Side chains at the interface of a nanobody and a bacterial antitoxin

Target, a bacterial antitoxin: MNKNYDYNQTFKIEQLNELSKGTTARLIGYLTKQNIDVKNSPNNLYVTLYLQFKEMLNLNLFKLNEKQLEQTEDYWKSMSQYVSSITNTKSVA

Starting nanobody, numbered sequentially along its chain: QVKLEESGGGLVQAGGSLRLSCAASGRYIRLFTMGWFRQTPGKERELVAAIEGLFGNTHYADSVKGRFTISRDNAKSTVYLQMNSLKPEDTAVYYCAAGFTREVWHYWGPGTQVTVSS

Predicted complex (target, then binder):
Amino acid sequence: MNKNYDYNQTFKIEQLNELSKGTTARLIGYLTKQNIDVKNSPNNLYVTLYLQFKEMLNLNLFKLNEKQLEQTEDYWKSMSQYVSSITNTKSVA
Amino acid sequence: QVKLEESGGGLVQAGGSLRLSCAASGRYIRLFTMGWFRQTPGKERELVAAIEGLFGNTHYADSVKGRFTISRDNAKSTVYLQMNSLKPEDTAVYYCAAGFTREVWHYWGPGTQVTVSS
């Protein structure tokens, strides 16, 4: 094991883990506030997004090449913005 | 919040090629799994091809493998279906769709007719 590894990459991966977990927590918080039960609403758009997030959270980020890591970083940054756009909106009738 | 509009349909001879385009509106469309469905009168819509948002993994119906290619251009917010070696049985209305899984699709275009003559 080489401890002279890329410190900047490790830091980026830690930031990405925090972003992905926080984004997922915000989506779950939204589903809970809307009284949407994940198990009973498999066709709900945001439930399907949460299921995708669960698959993405299982990725081992240290095994991704640079391109894949950049794509994953772009994914979570974009999903953070998307989730914010849906969670900051008041309920519609 | 997502609008989809297909184009590129028309009449083509068997053995020919056609390229369908799906123009998508929506700030976050590149995050969606995108798909092409087709439907003939009296039958249910059939998933033809799908492309995922992150790594661009693709899926095809067995009936079109090797002949059809799905692709996306995120800069133009457009999804394409390249259809080669067309057969009369490919005649259908083709629909663009968007969702987060290949099993549940939440946004649909109005469809474009593809007719393959003998």

All structures and changes in binding described here came from computation, not experiment.

Variant 1. The edit L54P replaced a CDR2 leucine that lay against the target's M56 and Y75. By the model, binding was about as likely as before, so the starting design stayed. Proline kept Y75 but lost M56, which suggests that a compact nonpolar side chain could serve here.

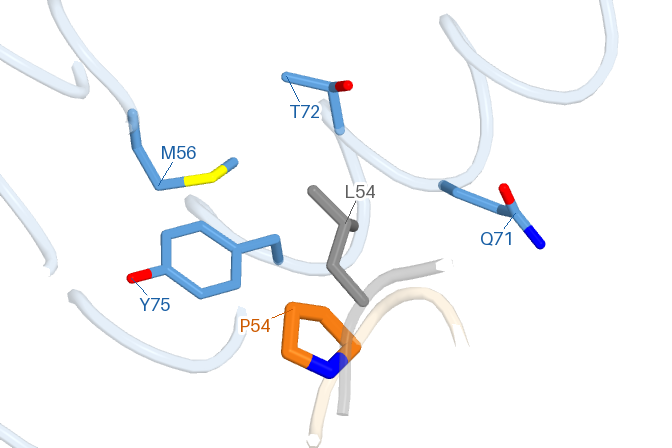
L54P beside target M56, Q71 and Y75, with the old side chain gray, the new one orange and target residues blue. Throughout, dashed lines are the polar contacts of just the one model drawn; the text goes by what most predictions agree on, which may be fewer bonds.

Variant 2. F100L changed a CDR3 phenylalanine that nestled among target L45, T48, L49 and Y82, its backbone hydrogen-bonded to target Q52. The variant was far less likely to bind, by the model, and was dropped. No reliable complex was predicted. Leucine is also hydrophobic, so this pocket probably needed the size and flat face of the ring.

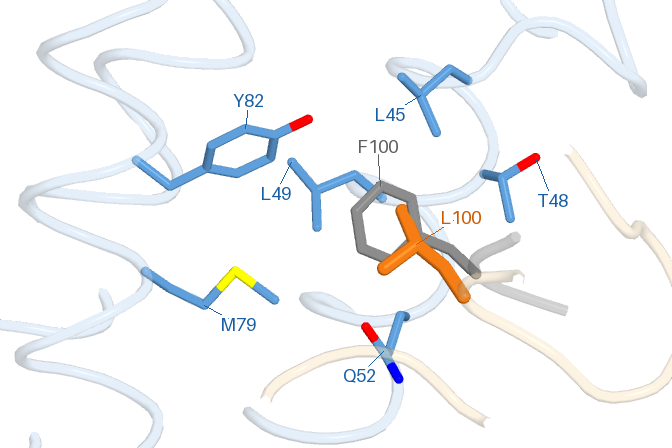
F100L among target L45, T48, L49 and Y82.

Variant 3. L31M, T101Y and H106N came together. In CDR1, L31 had contacted target S78, M79 and Y82. In CDR3, T101 had grazed target T48, while H106 had touched target N44 and L45 and hydrogen-bonded to the backbone of N43 and L45.

The model made this variant less likely to bind, and it was set aside. Y101 reached target T48, L51 and E55, and the backbone of M31 bonded to target Q52. However, M31 lost S78 and Y82, and N106 lost the hydrogen bond to L45. These losses may have outweighed the gains.

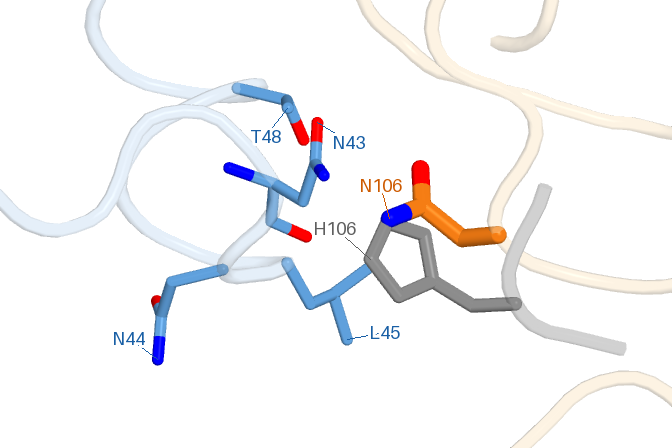
H106N near target N43, N44 and L45.

Variant 4. T33F altered a CDR1 residue with no lasting target contact, and T101L replaced the threonine at the edge of target T48. The predicted likelihood of binding hardly moved, and the starting design remained. L101 met target T48 and L51, while F33 found no partner. The nanobody also shifted, pulling its L31 off target S78, M79 and Y82, which perhaps cancelled any benefit.

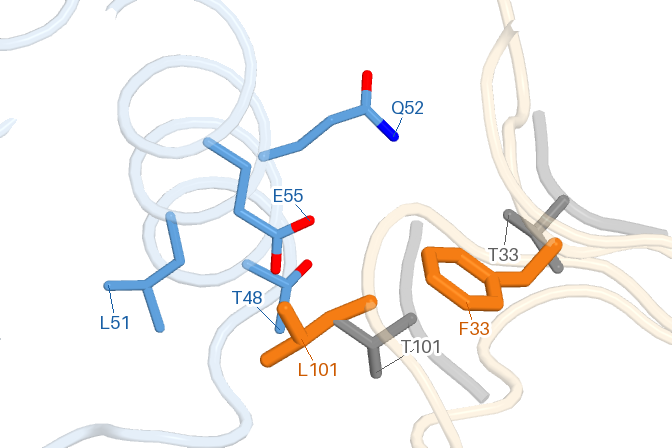
T101L and T33F, with target T48, L51 and Q52.

Variant 5. Y28F, R30F and F32Y all fell in CDR1. Y28 had rested on target Q81 and Y82, R30 had formed a salt bridge with target D74 and a hydrogen bond to S78, and F32 had brushed target L45 and Y82.

Binding became far less likely, by the model, and the edits were discarded. In a shifted pose, F28 only grazed target S78, and neither F30 nor Y32 held a contact. The loop seemed to have lost much of its grip, though no one edit could be blamed.

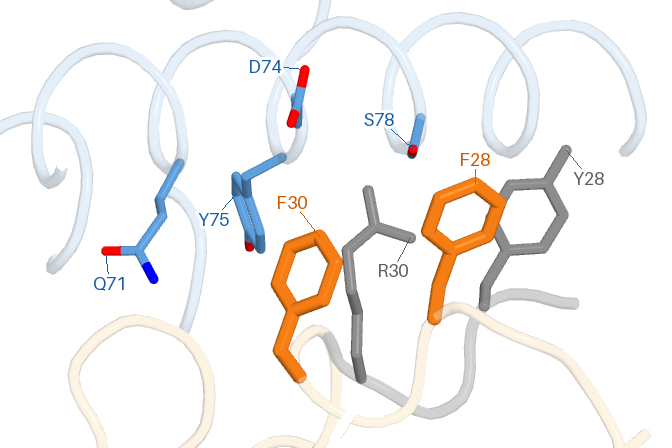
Y28F and R30F near target D74, Y75 and S78, with the old binder laid onto the new pose.

Variant 6. Y28R, F100L and T101S replaced the tyrosine on target Q81 and Y82, the ring in the pocket by target L49, and the threonine beside target T48. This combination was predicted to be far less likely to bind and was not kept. It had no dependable pose, a result that F100L had already produced alone.

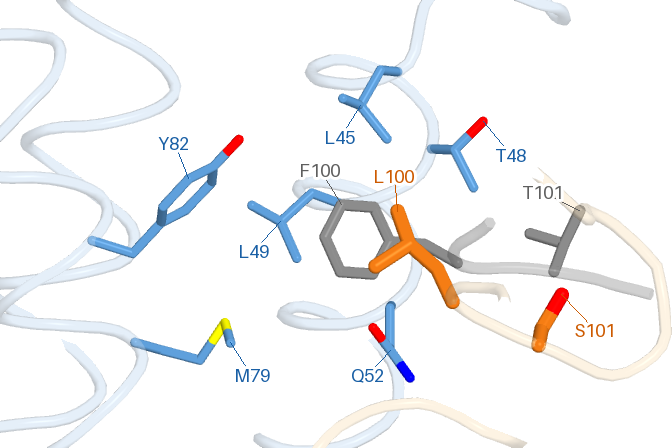
F100L and T101S, with target L45, T48, L49 and Q52.

Variant 7. F55G removed a CDR2 ring that lay along target Q68 and Q71, and Y107M replaced a CDR3 tyrosine touching target L45. By the model, the pair left the nanobody far less likely to bind, and neither edit was retained. The complex could not be placed with confidence. Glycine offers no side chain to pack and loosens a loop, but Y107M may also have contributed.

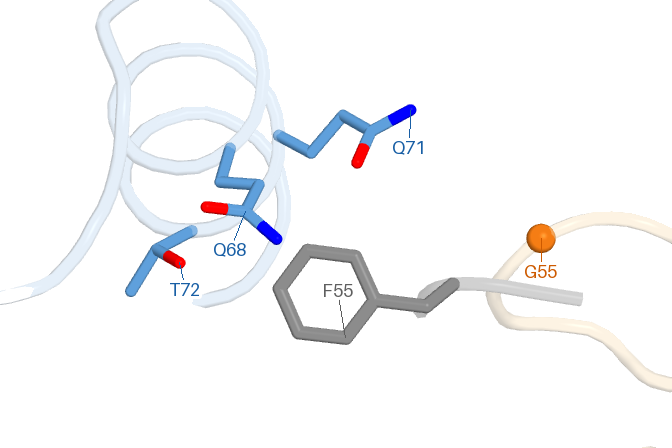
F55G beside target Q68, Q71 and T72.

Variant 8. F55D put an acid in place of the ring on target Q68 and Q71, and T101V changed the residue grazing target T48. The modelled likelihood of binding fell sharply, so the starting design stood. Again no trustworthy pose emerged. Valine is close to threonine in shape, making the small, charged aspartate the likelier cause.

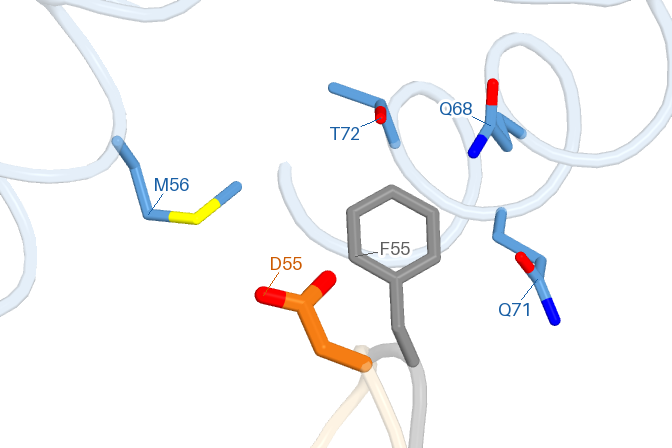
F55D near target M56, Q68 and Q71, with the variant laid onto the earlier design's pose.

Variant 9. Y28I was combined with F100L and T101S, changing the binder's contacts with target Q81 and Y82, the pocket by L49, and T48. The model rated binding far less likely, and the variant was discarded. No convincing complex formed. With F100L present, little could be learned about the other two edits.

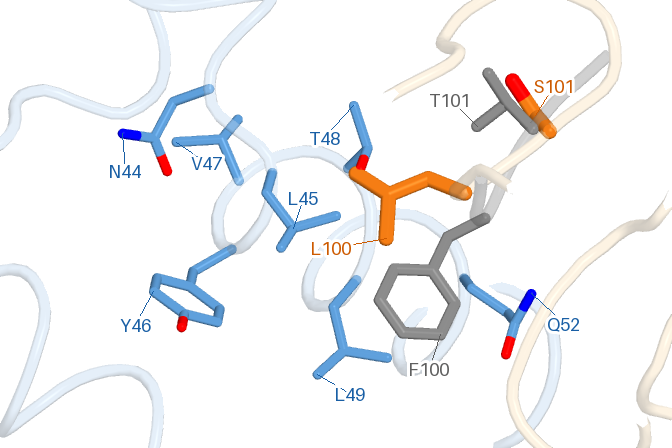
F100L and T101S near target L45, T48 and L49, with the variant laid onto the earlier design's pose.

Variant 10. Y28W enlarged the ring on target Q81 and Y82, while F100L replaced the one among target L45, T48, L49 and Y82. This pair was far less likely to bind, by the model, and was dropped. The pose was unresolved, so a larger aromatic in CDR1 apparently could not make up for the missing phenylalanine.

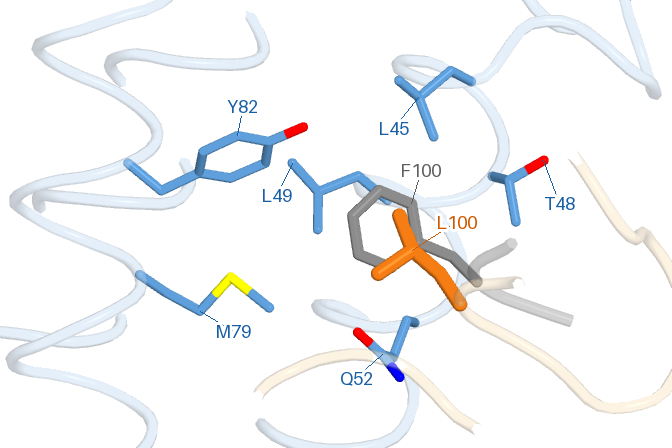
F100L with target L45, L49, Q52 and Y82.

Variant 11. Y28F removed a hydroxyl from the ring on target Q81 and Y82, F100Y added one to the pocket ring, and V104P replaced a CDR3 valine touching target N43 and T48. Binding was predicted to be far less likely, and the starting design was kept.

The nanobody moved: Y100 packed only against target T48, P104 lost its partners, and L31 left target S78, M79 and Y82. Either the hydroxyl in a largely nonpolar pocket or proline's constraint on the loop could have displaced it.

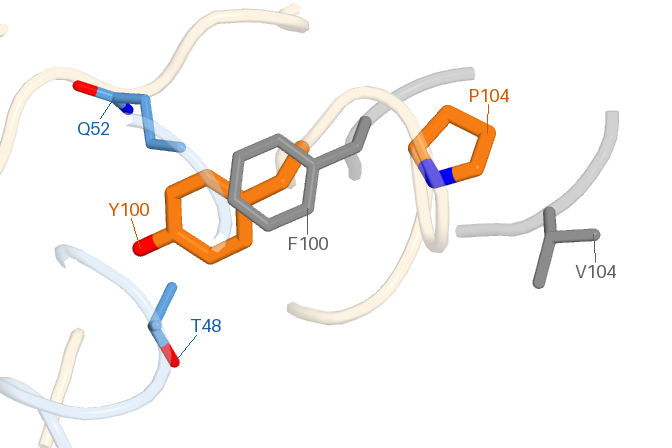
F100Y and V104P near target T48 and Q52, with the old binder laid onto the new pose.

Variant 12. T101I alone replaced the threonine that only skimmed target T48. By the model, this variant was more likely to bind, and it became the best design so far. I101 packed against T48, while the binder's H106 also gained T48 and its F55 reached target L64. Isoleucine keeps threonine's branched shape but is larger and nonpolar, so it probably covered this part of the helix better.

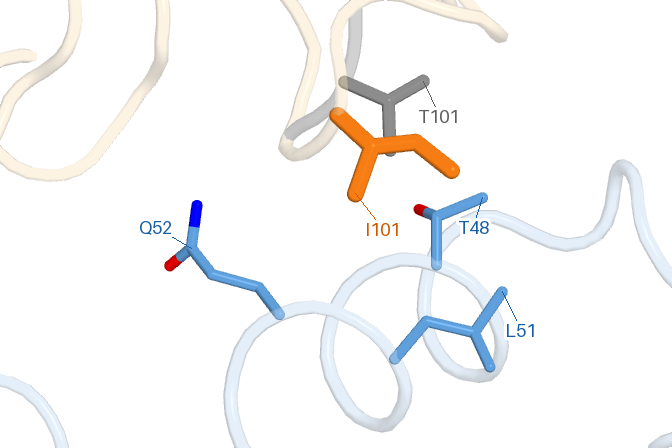
T101I beside target T48, L51 and Q52.

Variant 13. R30K and L54P were made on top of T101I. R30 had bonded to target D74 and S78, and L54 now lay against target M56, Q71 and Y75. The predicted likelihood of binding rose, and both edits were carried forward.

K30 and P54 preserved those contacts. The binder's L31 gained a backbone hydrogen bond to target Q52, and its I101 reached target L51. Proline may have steadied CDR2, but it had been neutral alone in the starting design, so neither edit could take sole credit.

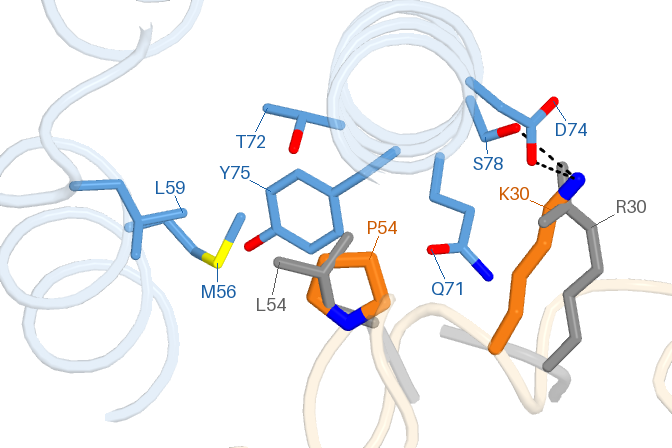
L54P and R30K, with target M56, Q71, D74, Y75 and S78.

Variant 14. I101T restored threonine where isoleucine had covered target T48 and L51, and V104R replaced the valine on target N43 and T48. The model judged the variant far less likely to bind, so it was set aside. R104 kept both contacts and added a hydrogen bond to N43, but T101 scarcely reached T48, and contacts in CDR1 and CDR2 were lost. Undoing the helpful isoleucine probably explained part of the fall.

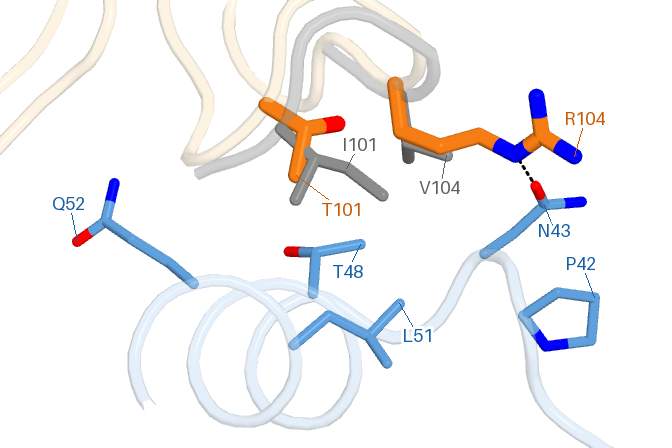
V104R and I101T near target N43, T48 and L51.

Variant 15. K30S shortened the lysine that made a salt bridge with target D74 and a hydrogen bond to S78. Binding was about equally likely, by the model, and lysine stayed. S30 made no lasting contact. The salt bridge therefore seemed to be worth little, as is common where water competes for exposed charges.

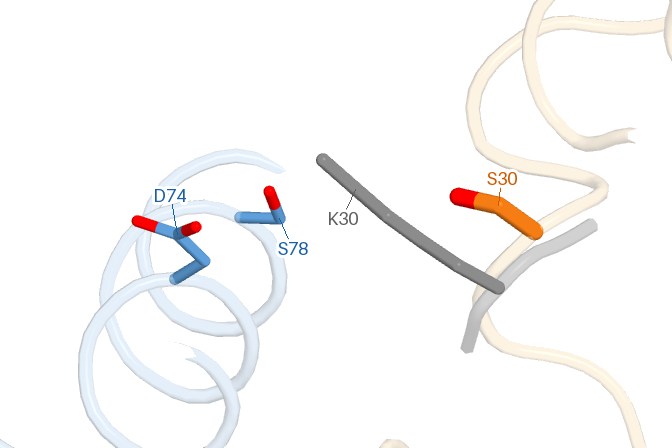
K30S near target D74 and S78.

Variant 16. Y28F, P54V and F100Y were tried together. Y28 had touched target Y82, P54 had covered target M56, Q71 and Y75, and F100 had filled its pocket. The variant was far less likely to bind in the model and was not adopted.

Y100 kept the pocket contacts and added a hydrogen bond to Y82, and F28 touched both Q81 and Y82. V54 lost Q71, and the binder's F55 lost target L64. These modest changes did not explain so large a drop.

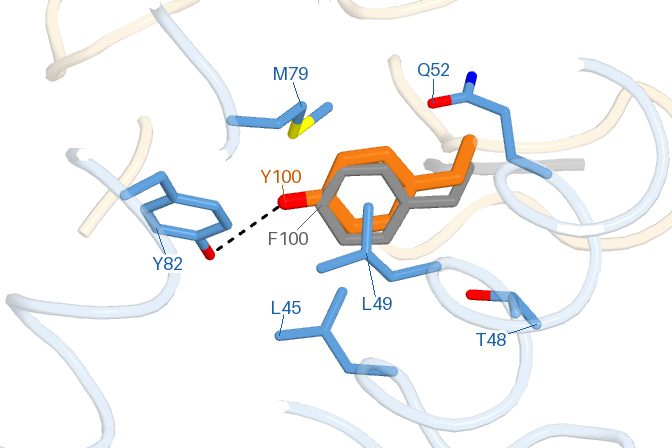
F100Y among target L45, L49, Q52 and Y82.

Variant 17. L31Y replaced a leucine lying on target Y75, S78, M79 and Y82, with its backbone bonded to target Q52. G53P in CDR2 and W105Y in CDR3 changed residues without steady target contacts. By the model, binding became more likely, and all three edits entered the best design so far.

Y31 gave up Y82 but kept the rest, adding hydrogen bonds to target S78 and the backbone of D74. P53 just brushed target Q52, and Y105 made no steady contact. Tyrosine's mix of ring and hydroxyl plausibly suited this partly polar patch, though it was never tested alone. The gain came despite the binder's K30 losing its salt bridge and its E52 sitting near the like-charged target E55.

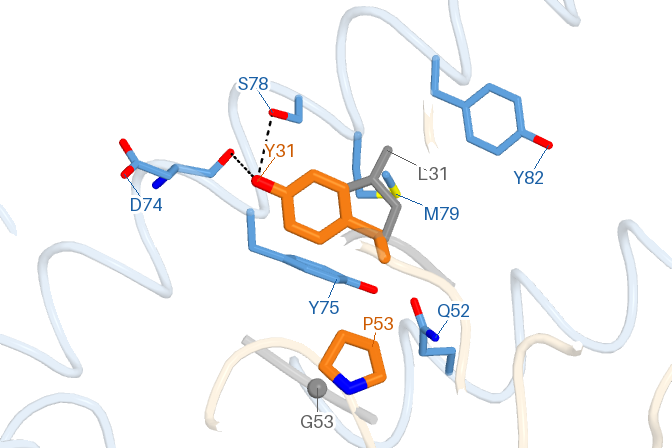
L31Y and G53P, with target Q52, D74, Y75, S78 and M79.

Variant 18. Y28H, F55I and Y107H replaced three aromatic residues. Y28 had touched target Y82, F55 had spanned target L59, L64, Q68 and Q71, and Y107 had grazed target L45. The model found this variant less likely to bind, and it was dropped. H28 lost its contact, I55 held only Q68, and H107 still grazed L45. Reduced packing probably mattered, and the return of the binder's K30 salt bridge did not offset it.

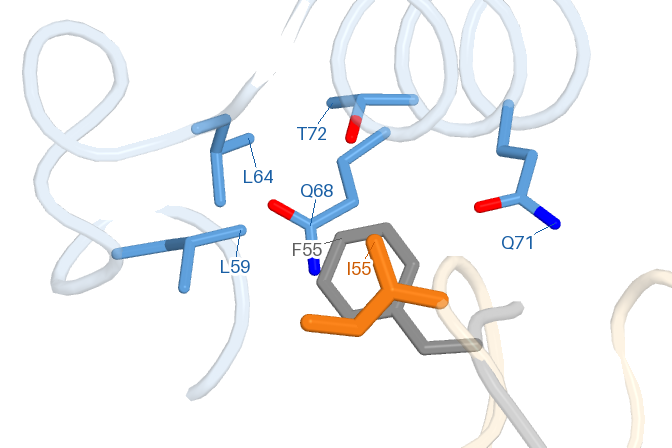
F55I near target L59, L64, Q68 and Q71.

The best design overall was variant 17, carrying R30K, L31Y, G53P, L54P, T101I and W105Y. By the model, it was far more likely to bind than the starting nanobody, and its interface was predicted with confidence.

Final sequence: QVKLEESGGGLVQAGGSLRLSCAASGRYIKYFTMGWFRQTPGKERELVAAIEPPFGNTHYADSVKGRFTISRDNAKSTVYLQMNSLKPEDTAVYYCAAGFIREVYHYWGPGTQVTVSS

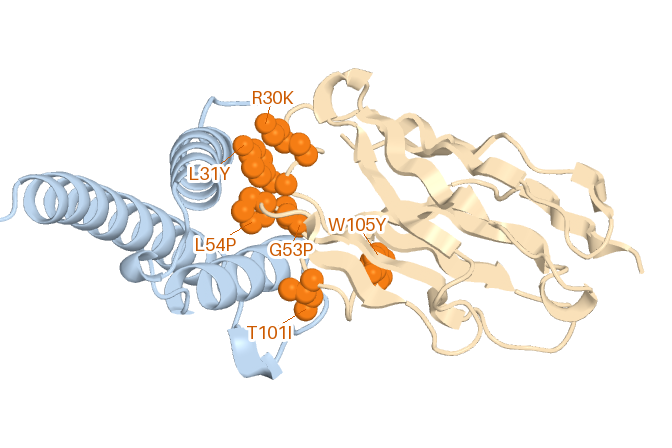
The final complex, with the target pale blue, the binder pale orange and side chains that differ from the start as orange spheres.

The predictions favored close packing along the target's helices. The clearest need was phenylalanine at binder position 100, among target L45, T48, L49, Q52 and Y82, with isoleucine at 101 covering target T48, L51 and Q52. They also favored phenylalanine at binder 55, across target L59, L64, Q68 and Q71, and tyrosine at binder 31, packing and hydrogen-bonding around target S78, although both inferences rested on combined edits. Proline suited binder 54, against target M56 and Y75. At the edges, the binder retained Y28 on target Y82, V104 on target N43 and T48, and H106 bonded to the target backbone at N43 and L45.

The predictions argued against leucine at binder 100 and, less directly, against tyrosine there or a smaller or charged residue at 55. Variants that pulled binder residue 31 off its patch never improved. The salt bridge to target D74 appeared dispensable, and an added hydrogen bond was no guarantee of better predicted binding.